Designing a small protein binder for an HpcH/HpaI aldolase family protein

A protein surface that mixes charged side chains with small nonpolar patches sets a binder two tasks at once. The binder must cover the nonpolar groups, and it must supply partners for the polar groups that lose their water in the process. The site considered here is such a surface, with arginines and acidic residues lying among leucine, phenylalanine and methionine. It belongs to an HpcH/HpaI aldolase/citrate lyase family protein from Planctomycetaceae.

Target sequence: MQYLFITDCPEIARYVDQCGVDRIFIDLEILGKVKRQGGKDTVISRHKPENVKKVKQAVTNAEVLVRLNPLSSRSTEEIESAIEQGADCLMLPMFRSLEEVEWFCQRVDSRAKVVPLVETVGAMNQLEQIVQVPGVSQIHIGLNDLHLDLELNFMFELMSNGMVEKMATICKHAGIPFGIGGVSTMDQGLVSGKMVLSEHARLGSEWVILSRSFHQRATTLDELQSRIDLNAEIQKVNQIYQTLLGRSQFEIEQDKQALYSAINGIAFRNRSERNAS

Starting design, a minibinder of 93 residues: SEAEDFMLMTKNNKELNELLEKAKKGELTEEDLKEIKKIYRQIMDVFKDEESFLIKALKRKFKKFDKMSKEEIINFIMLMIELIEQDEFYKDI

The two are predicted to dock like this:
Amino acid sequence: MQYLFITDCPEIARYVDQCGVDRIFIDLEILGKVKRQGGKDTVISRHKPENVKKVKQAVTNAEVLVRLNPLSSRSTEEIESAIEQGADCLMLPMFRSLEEVEWFCQRVDSRAKVVPLVETVGAMNQLEQIVQVPGVSQIHIGLNDLHLDLELNFMFELMSNGMVEKMATICKHAGIPFGIGGVSTMDQGLVSGKMVLSEHARLGSEWVILSRSFHQRATTLDELQSRIDLNAEIQKVNQIYQTLLGRSQFEIEQDKQALYSAINGIAFRNRSERNAS
Amino acid sequence: SEAEDFMLMTKNNKELNELLEKAKKGELTEEDLKEIKKIYRQIMDVFKDEESFLIKALKRKFKKFDKMSKEEIINFIMLMIELIEQDEFYKDI
Repeated sequence: MQYLFITDCPEIARYVDQCGVDRIFIDLEILGKVKRQGGKDTVISRHKPENVKKVKQAVTNAEVLVRLNPLSSRSTEEIESAIEQGADCLMLPMFRSLEEVEWFCQRVDSRAKVVPLVETVGAMNQLEQIVQVPGVSQIHIGLNDLHLDLELNFMFELMSNGMVEKMATICKHAGIPFGIGGVSTMDQGLVSGKMVLSEHARLGSEWVILSRSFHQRATTLDELQSRIDLNAEIQKVNQIYQTLLGRSQFEIEQDKQALYSAINGIAFRNRSERNAS
Repeated sequence: SEAEDFMLMTKNNKELNELLEKAKKGELTEEDLKEIKKIYRQIMDVFKDEESFLIKALKRKFKKFDKMSKEEIINFIMLMIELIEQDEFYKDI
């Protein structure tokens, strides 16, 4: 299991690289987030394109993954800038068609790994074709935005309704590595990080985004180090994941049923509260 | 935004967080429900003049809080926990 950590701060990136983070996730997406989140002035990542190079220079072992904006007239410029600055991976958000992935792969021209982000109904429905596009290196399944596009009641409902498993099976059949959303710290969440990680182990997910529960709202290295022992939390994830890999088929099925029951209970409650409003 | 400020005040309230953890375990008592109500009223007083959609929706829920059954209050609290985690943990991922 590989770990992604969201930051554009070079000092934080260097530190988390030393803690065993495998990829630094620099999020340059602005346009799609405004639309999906109702257009309100929500705190959306203010990562700066010029920090790609600074982060790349700060890390020793970790790759730099950059999430670009949805395709637009500026996409060629964004692709060239990220590659020039040393991005190892480029993630394309909010695409809805095979043609968008084909165009993106052509423009990247194998100069970086291409990681299409499956977060729309159109992307999900074309995934069998998308994984065959020359230049697609990996797939990331975006639970939050996909559940919004599907109008589901809880983002993890994508696990319990079988859609994530279908997408995982498509990726595995094509020999394409994939990741699934994010995970909280192991003991936190209504659906705990451990429960979510148990599904990753069952499905054969190869990486996960460490959620903001690992950041503790820190924006500086000093804040991060004062608020969380990140090395200890990552070691806890590693130990739990190794235990999950050793499960019997009976234990795997029990963990799946516990997870799906918890997810479906939350989804039902959310549907009832929305109808009462 | 006001909604972000409300969520931040909720997340930074140590007493409330302890009570929400009890809620996750199904361990809330009648005294705990009273304390949750008191804390949320204090937080809502900070936003009494706010007009955001979230603050208006919360004002409606708290206005009816005395009439809600124990089960309805717990379901509302569990929904608030989910919204806090969605925002804190999974926003943008």

The starting design meets the target mainly through helix 4 and the C-terminal loop that follows it, with a few contacts from helices 1 and 3. Each mutant is made from the current lead, the best design so far, and compared with it. Edits are always in the binder, and target residues are identified as such. All structures and outcomes here are model predictions, untested by experiment.

Mutant 1. Gln86Asn, in helix 4, is predicted to diminish binding greatly, so the starting design remains the current lead. Gln86 only brushes target Asn144, His147 and Met155, yet with the amide on a side chain one methylene shorter, the binder has no reliable modelled placement. Reach may matter here, although such light contacts do not explain the size of the loss.

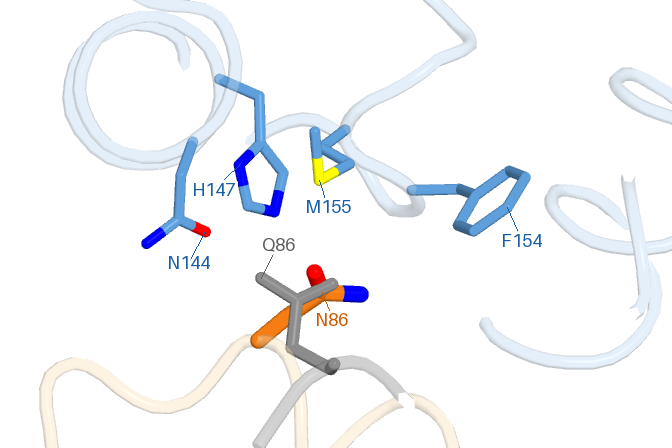
Gln86Asn laid onto the earlier pose near target Asn144, His147 and Met155, with the old side chain gray, the new one orange and target residues blue. In every panel, a dashed line is a polar contact in that particular model; only those that persist from model to model count as bonds in the text.

Mutant 2. With Glu82Asn and Glu88Tyr, both in helix 4, predicted affinity rises sharply, and this mutant becomes the current lead. Glu82 lay against target Phe154 and Leu190; Asn82 keeps the phenylalanine contact and hydrogen bonds to target Asn270. A neutral amide is plausibly easier to bury beside an aromatic ring than a carboxylate. Tyr88 gives up a salt bridge to target Arg217 and only grazes target Arg212. The binder also shifts, so that its Glu2 pairs with target Arg217, while its Phe6 and Phe53 meet target Gln216 and Asn270, respectively. Neither edit can be credited alone.

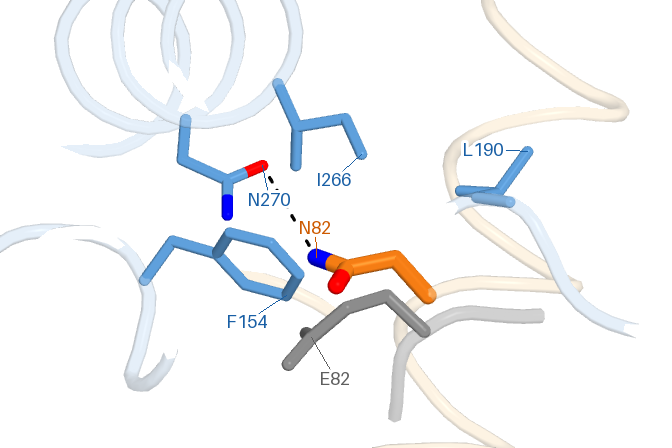
Glu82Asn with target Phe154, Leu190, Ile266 and Asn270.

Mutant 3. Ile93Leu, at the C terminus, leaves predicted affinity about the same and is not kept. Both isomers rest against target Ile209 and Ser211, and Leu93 adds a main-chain hydrogen bond with target Asn144. This spot seems to accept either shape of aliphatic side chain.

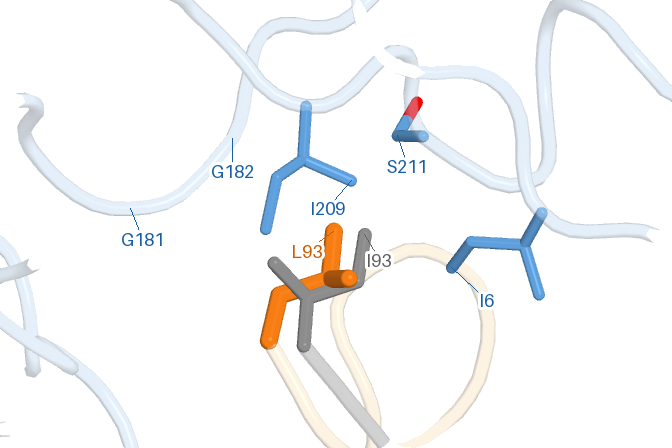
Ile93Leu with target Ile6, Gly182, Ile209 and Ser211.

Mutant 4. The helix 4 pair Asn82Gln and Glu85Gln comes out about level in the prediction, and the current lead stands. The longer Gln82 trades target Phe154 for Ile266 and hydrogen bonds to target Arg269 as well as Asn270. Gln85 retains the glutamate's contacts with target Gly189 and the Leu190 backbone, adding a bond to the backbone of target Val191. The extra hydrogen bonds bring no net benefit, perhaps because they merely replace bonds to water.

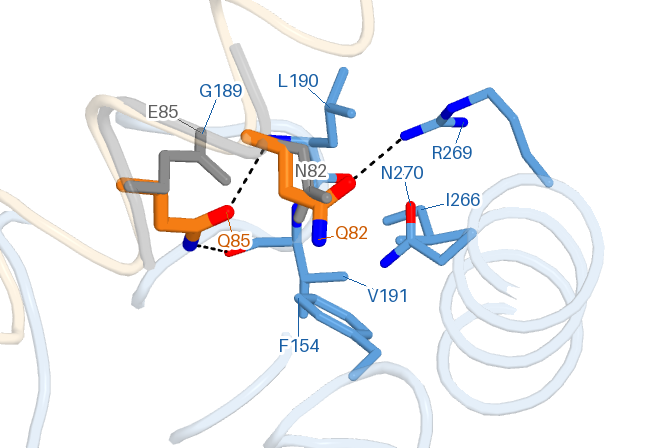
Asn82Gln and Glu85Gln with target Phe154, Leu190, Val191, Ile266, Arg269 and Asn270.

Mutant 5. Met7Leu in helix 1, Glu51Asp in a loop and Met78Glu in helix 4 together make little difference to predicted binding, and none is carried forward. Leu7 gains a contact with target Arg227, while position 51 has no lasting contact in either form. Met78 lay against target Leu190 and Arg269; Glu78 still touches the leucine and forms a salt bridge with the arginine. Binder Asn82, however, loses target Phe154, so gains and losses may cancel.

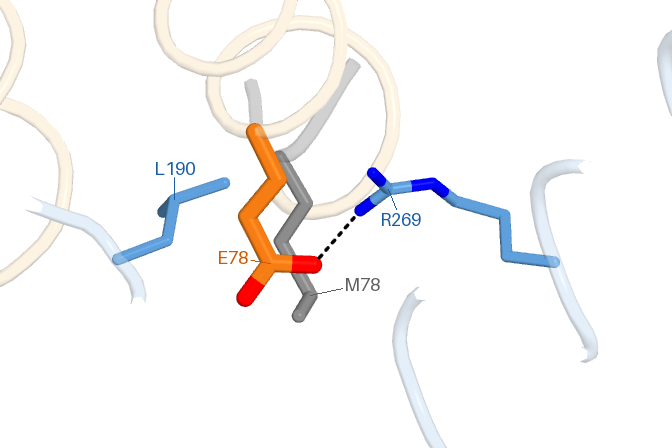
Met78Glu with target Leu190 and Arg269.

Mutant 6. Leu79Glu, in helix 4, is expected to give a far weaker binder and is dropped. Leu79 rests against target Glu273, whereas the mutant cannot be placed on the target with confidence. The likely reason is that the edit replaces a nonpolar contact with two neighbouring negative charges.

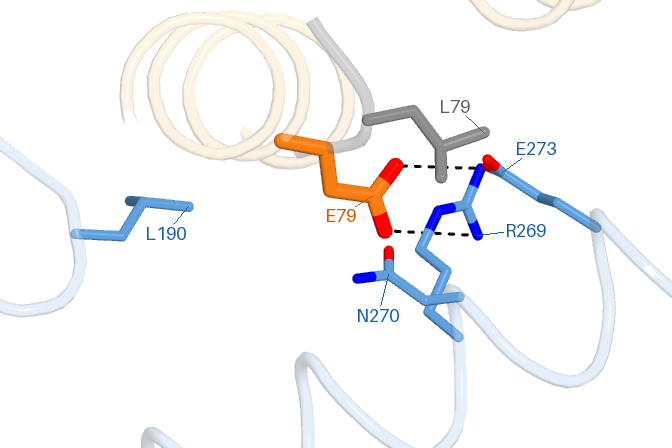
Leu79Glu with target Leu190, Arg269, Asn270 and Glu273.

Mutant 7. When Met78Glu and Leu79Glu are combined, predicted affinity falls, and the current lead is unchanged. The binder shifts: Glu78 holds neither target Leu190 nor Arg269, and Glu79 leaves target Glu273 to graze Arg269. Binder Glu2 also loses its salt bridge with target Arg217. The loss is milder than with Leu79Glu alone, but again suggests that an acid suits position 79 poorly. The salt bridge that Glu78 made in mutant 5 is absent, showing how a contact can depend on neighbouring residues.

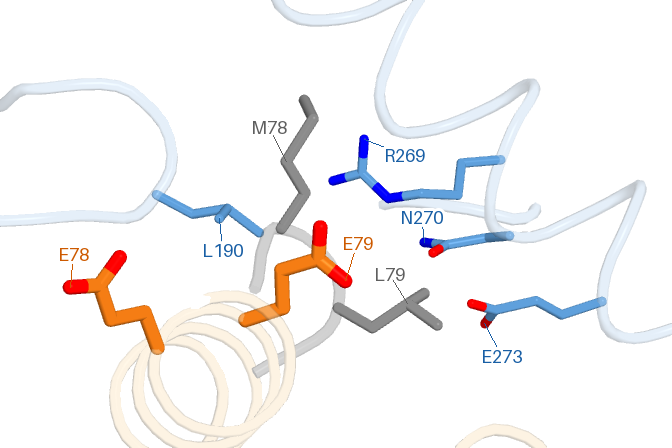
Met78Glu and Leu79Glu with target Leu190, Arg269, Asn270 and Glu273.

Mutant 8. Met78Gln comes out behind in the prediction and is set aside. Glutamine preserves the methionine's contacts with target Leu190 and Arg269 and adds a hydrogen bond to the arginine, but binder Asn82 again loses target Phe154. A polar group may be a poorer neighbour for the leucine, a cost that the salt bridge or the accompanying edits could have offset in mutant 5.

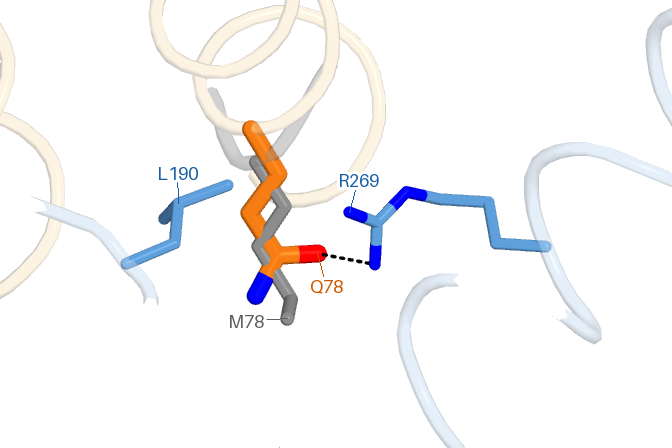
Met78Gln with target Leu190 and Arg269.

Mutant 9. With Asp92Tyr, in the C-terminal loop, predicted affinity falls steeply, so the aspartate stays. Asp92 forms a salt bridge with target Arg212, and its backbone hydrogen bonds to target Arg67. The mutant has no dependable bound structure. Tyrosine removes the charge and adds a bulky ring, and either change could be costly beside these arginines.

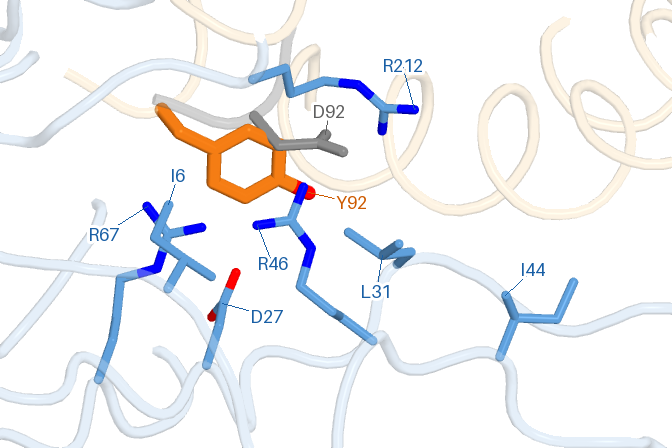
Asp92Tyr with target Asp27, Arg46, Arg67 and Arg212.

Mutant 10. Glu2Lys and Phe6Ile in helix 1, together with Tyr88Gly in helix 4, are predicted to diminish binding severely and are discarded. Glu2 paired with target Arg217, whereas Lys2, in a shifted pose, lies against target Ile44. Phe6 covered target Arg212, Ser213, Gln216 and Arg217, of which Ile6 keeps only the last. Gly88, like the tyrosine, makes only glancing contact, and binder Tyr90 loses target Met155 and Phe156. Charge reversal, a smaller nonpolar surface and glycine's tendency to loosen helices could all contribute.

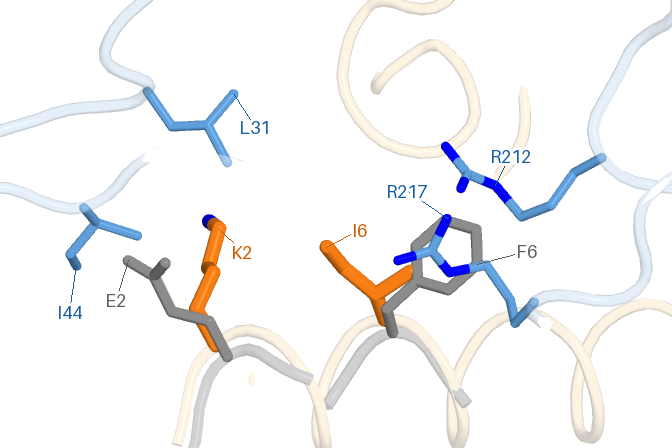
Glu2Lys and Phe6Ile, with the old binder laid onto the new pose, near target Ile44, Arg212 and Arg217.

Mutant 11. Asn13Met, in helix 1, is predicted to boost binding, and the mutant becomes the current lead. Asn13 only skims target Gln188, and Met13 has no persistent target contact in this model, so local contacts do not explain the gain. The effect may be indirect: binder Arg60 now meets target Ala276, and binder Tyr88 settles against target Arg212 and hydrogen bonds to it through its own backbone.

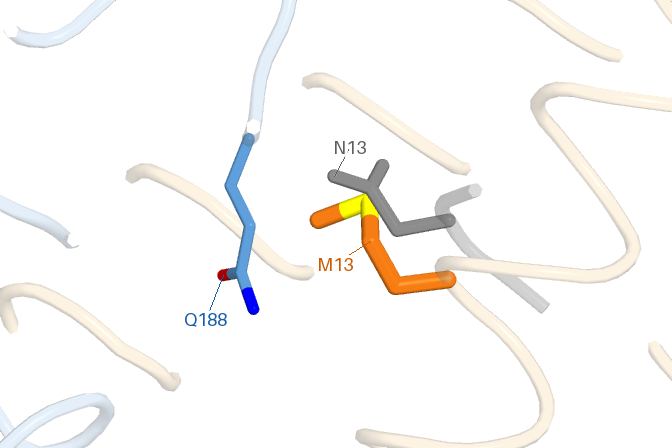
Asn13Met with target Gln188.

Mutant 12. The helix 4 edits Glu85Leu and Tyr88Asp come out far behind in the prediction and are not retained. Leucine cannot make the side-chain hydrogen bond that Glu85 made to the backbone of target Leu190, and it lies against target Phe154 instead. Where Tyr88 rested on target Arg212, Asp88 hydrogen bonds to target Ser211 and the backbone of Arg212 and Ser213. The binder shifts, separating its Asn82 from target Phe154 and breaking the bond from its Gln86 to target Met155. The new contacts apparently fail to make up for the old, although the effects of the two edits cannot be separated.

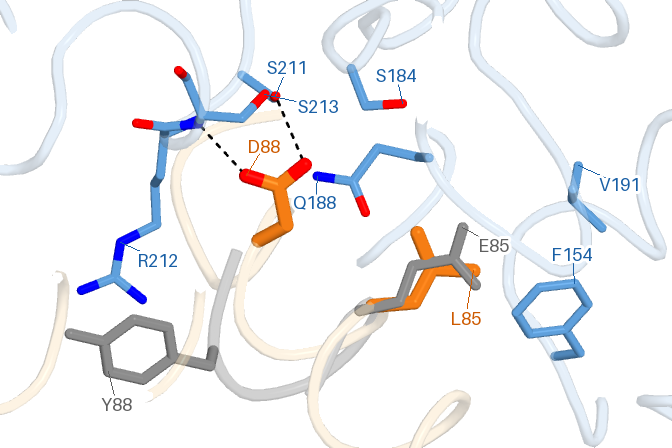
Glu85Leu and Tyr88Asp, with the old binder laid onto the new pose, near target Phe154, Ser211, Arg212 and Ser213.

Mutant 13. Gln86Asn, now made in the current lead, is expected to yield a weaker binder, and glutamine is retained. In this background Gln86 lies against target Met155 and hydrogen bonds to its backbone. Asn86 loses both interactions and touches target Phe154 instead. Together with mutant 1, this suggests that the amide needs the longer side chain.

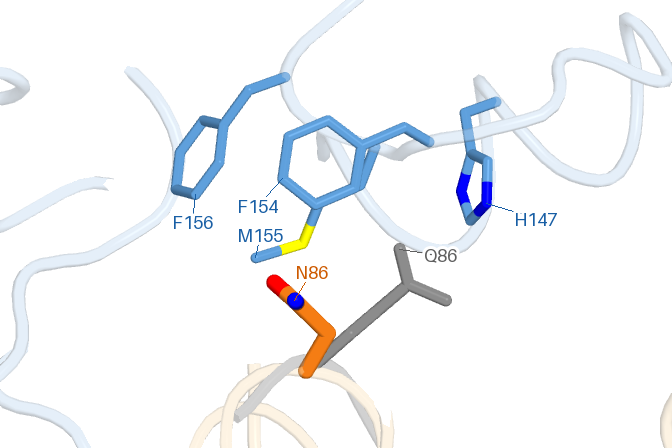
Gln86Asn with target His147, Phe154, Met155 and Phe156.

Mutant 14. Asn75Tyr, in helix 4, leaves predicted binding essentially unchanged and is not adopted. Asn75 hydrogen bonds to target Arg269 and Glu273. Tyr75 lies across both and hydrogen bonds to target Asn270 and the backbone of Arg269 and Asn270. Meanwhile binder Met78 loses target Arg269 and binder Leu79 loses target Glu273, so the ring seems to take over contacts that its neighbours already supplied.

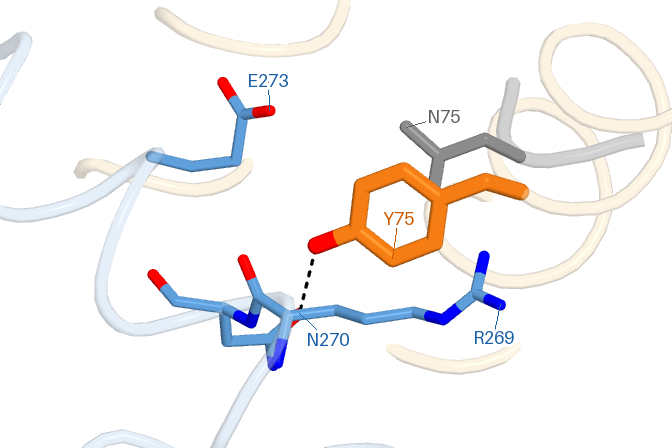
Asn75Tyr with target Arg269, Asn270 and Glu273.

Mutant 15. With Ala3Glu in helix 1, Lys61His in helix 3 and Tyr88Leu in helix 4, predicted affinity rises, and all three pass into the current lead. Position 3 exchanges a faint contact with target Arg227 for faint ones with target Arg217 and Thr219. His61 replaces a salt bridge to target Glu273 with a hydrogen bond and close packing. Leu88 gives up target Arg212 and finds no regular partner. Elsewhere, the backbones of binder Gln86 and Tyr90 gain hydrogen bonds to target Asn144, although binder Gln86 leaves target Met155 and binder Glu2 loses its salt bridge. Helix 4 may be seated more favorably, but no single edit can claim the gain.

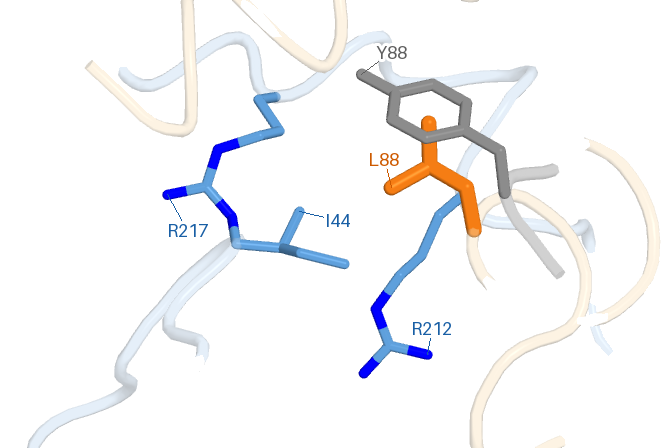
Tyr88Leu with target Ile44, Arg212 and Arg217.

Mutant 16. Asn17Leu in helix 1 and Phe53Asn in helix 3 come out behind in the prediction, and neither is kept. Position 17 touches target Gln188 before and after. Phe53 spreads over target Asn270, Glu273 and Arg274, whereas Asn53 reaches only the arginine, and binder Asn75 also loses its hydrogen bond to target Glu273. Removal of the ring is a plausible cause, though it is not tested alone.

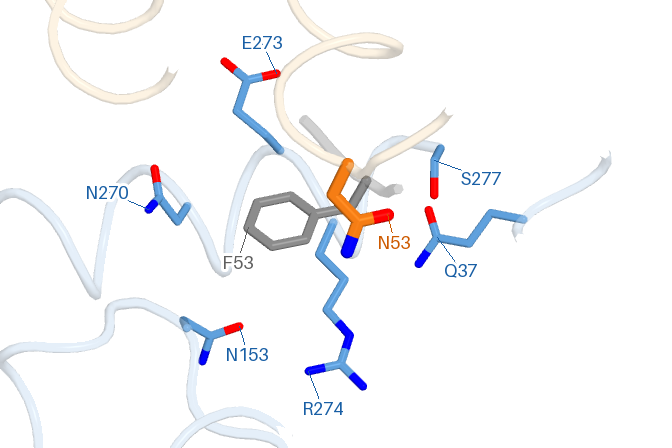
Phe53Asn with target Asn270, Glu273, Arg274 and Ser277.

The best design overall is mutant 15, which carries Ala3Glu, Asn13Met, Lys61His, Glu82Asn and Glu88Leu relative to the start. It comes out far ahead of the starting design in the prediction, and its interface is modelled with confidence.

Final sequence: SEEEDFMLMTKNMKELNELLEKAKKGELTEEDLKEIKKIYRQIMDVFKDEESFLIKALKRHFKKFDKMSKEEIINFIMLMINLIEQDLFYKDI

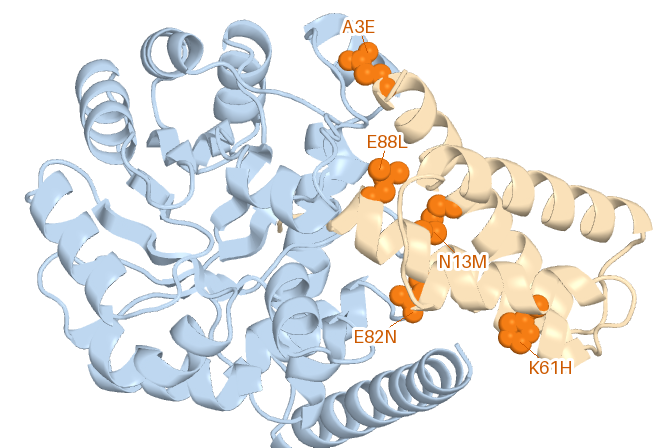
The whole final complex, with the target pale blue, the binder pale orange and the side chains that differ from the start as orange spheres.

The predictions favor a binder that engages this target through helix 4 and the C-terminal loop. Around target Phe154, Gly189 and Leu190, they favor methionine at binder position 78, a neutral amide at 82 and glutamate or glutamine at 85, although the evidence for the last two positions comes from combined edits. Position 86 does better with glutamine than asparagine, and binder Tyr90, never edited, lies against target Met155, Gly182 and Ser184. In the loop, aspartate suits position 92 among the target's arginines, and either isoleucine or leucine serves at 93. Along the target helix bearing Glu273, the favored design presents Leu79, His61 and the ring of Phe53, while its Phe6 covers target Arg212, Gln216 and Arg217.

The predictions argue against an acid at 79, glutamine at 78, a shorter amide at 86 and tyrosine in place of the charge at 92. Less directly, they disfavor removing the rings at 6 and 53, lysine at 2, leucine at 85, and glycine or aspartate at 88. They give little reward for extra hydrogen bonds as such, so each new contact should be weighed against those it displaces.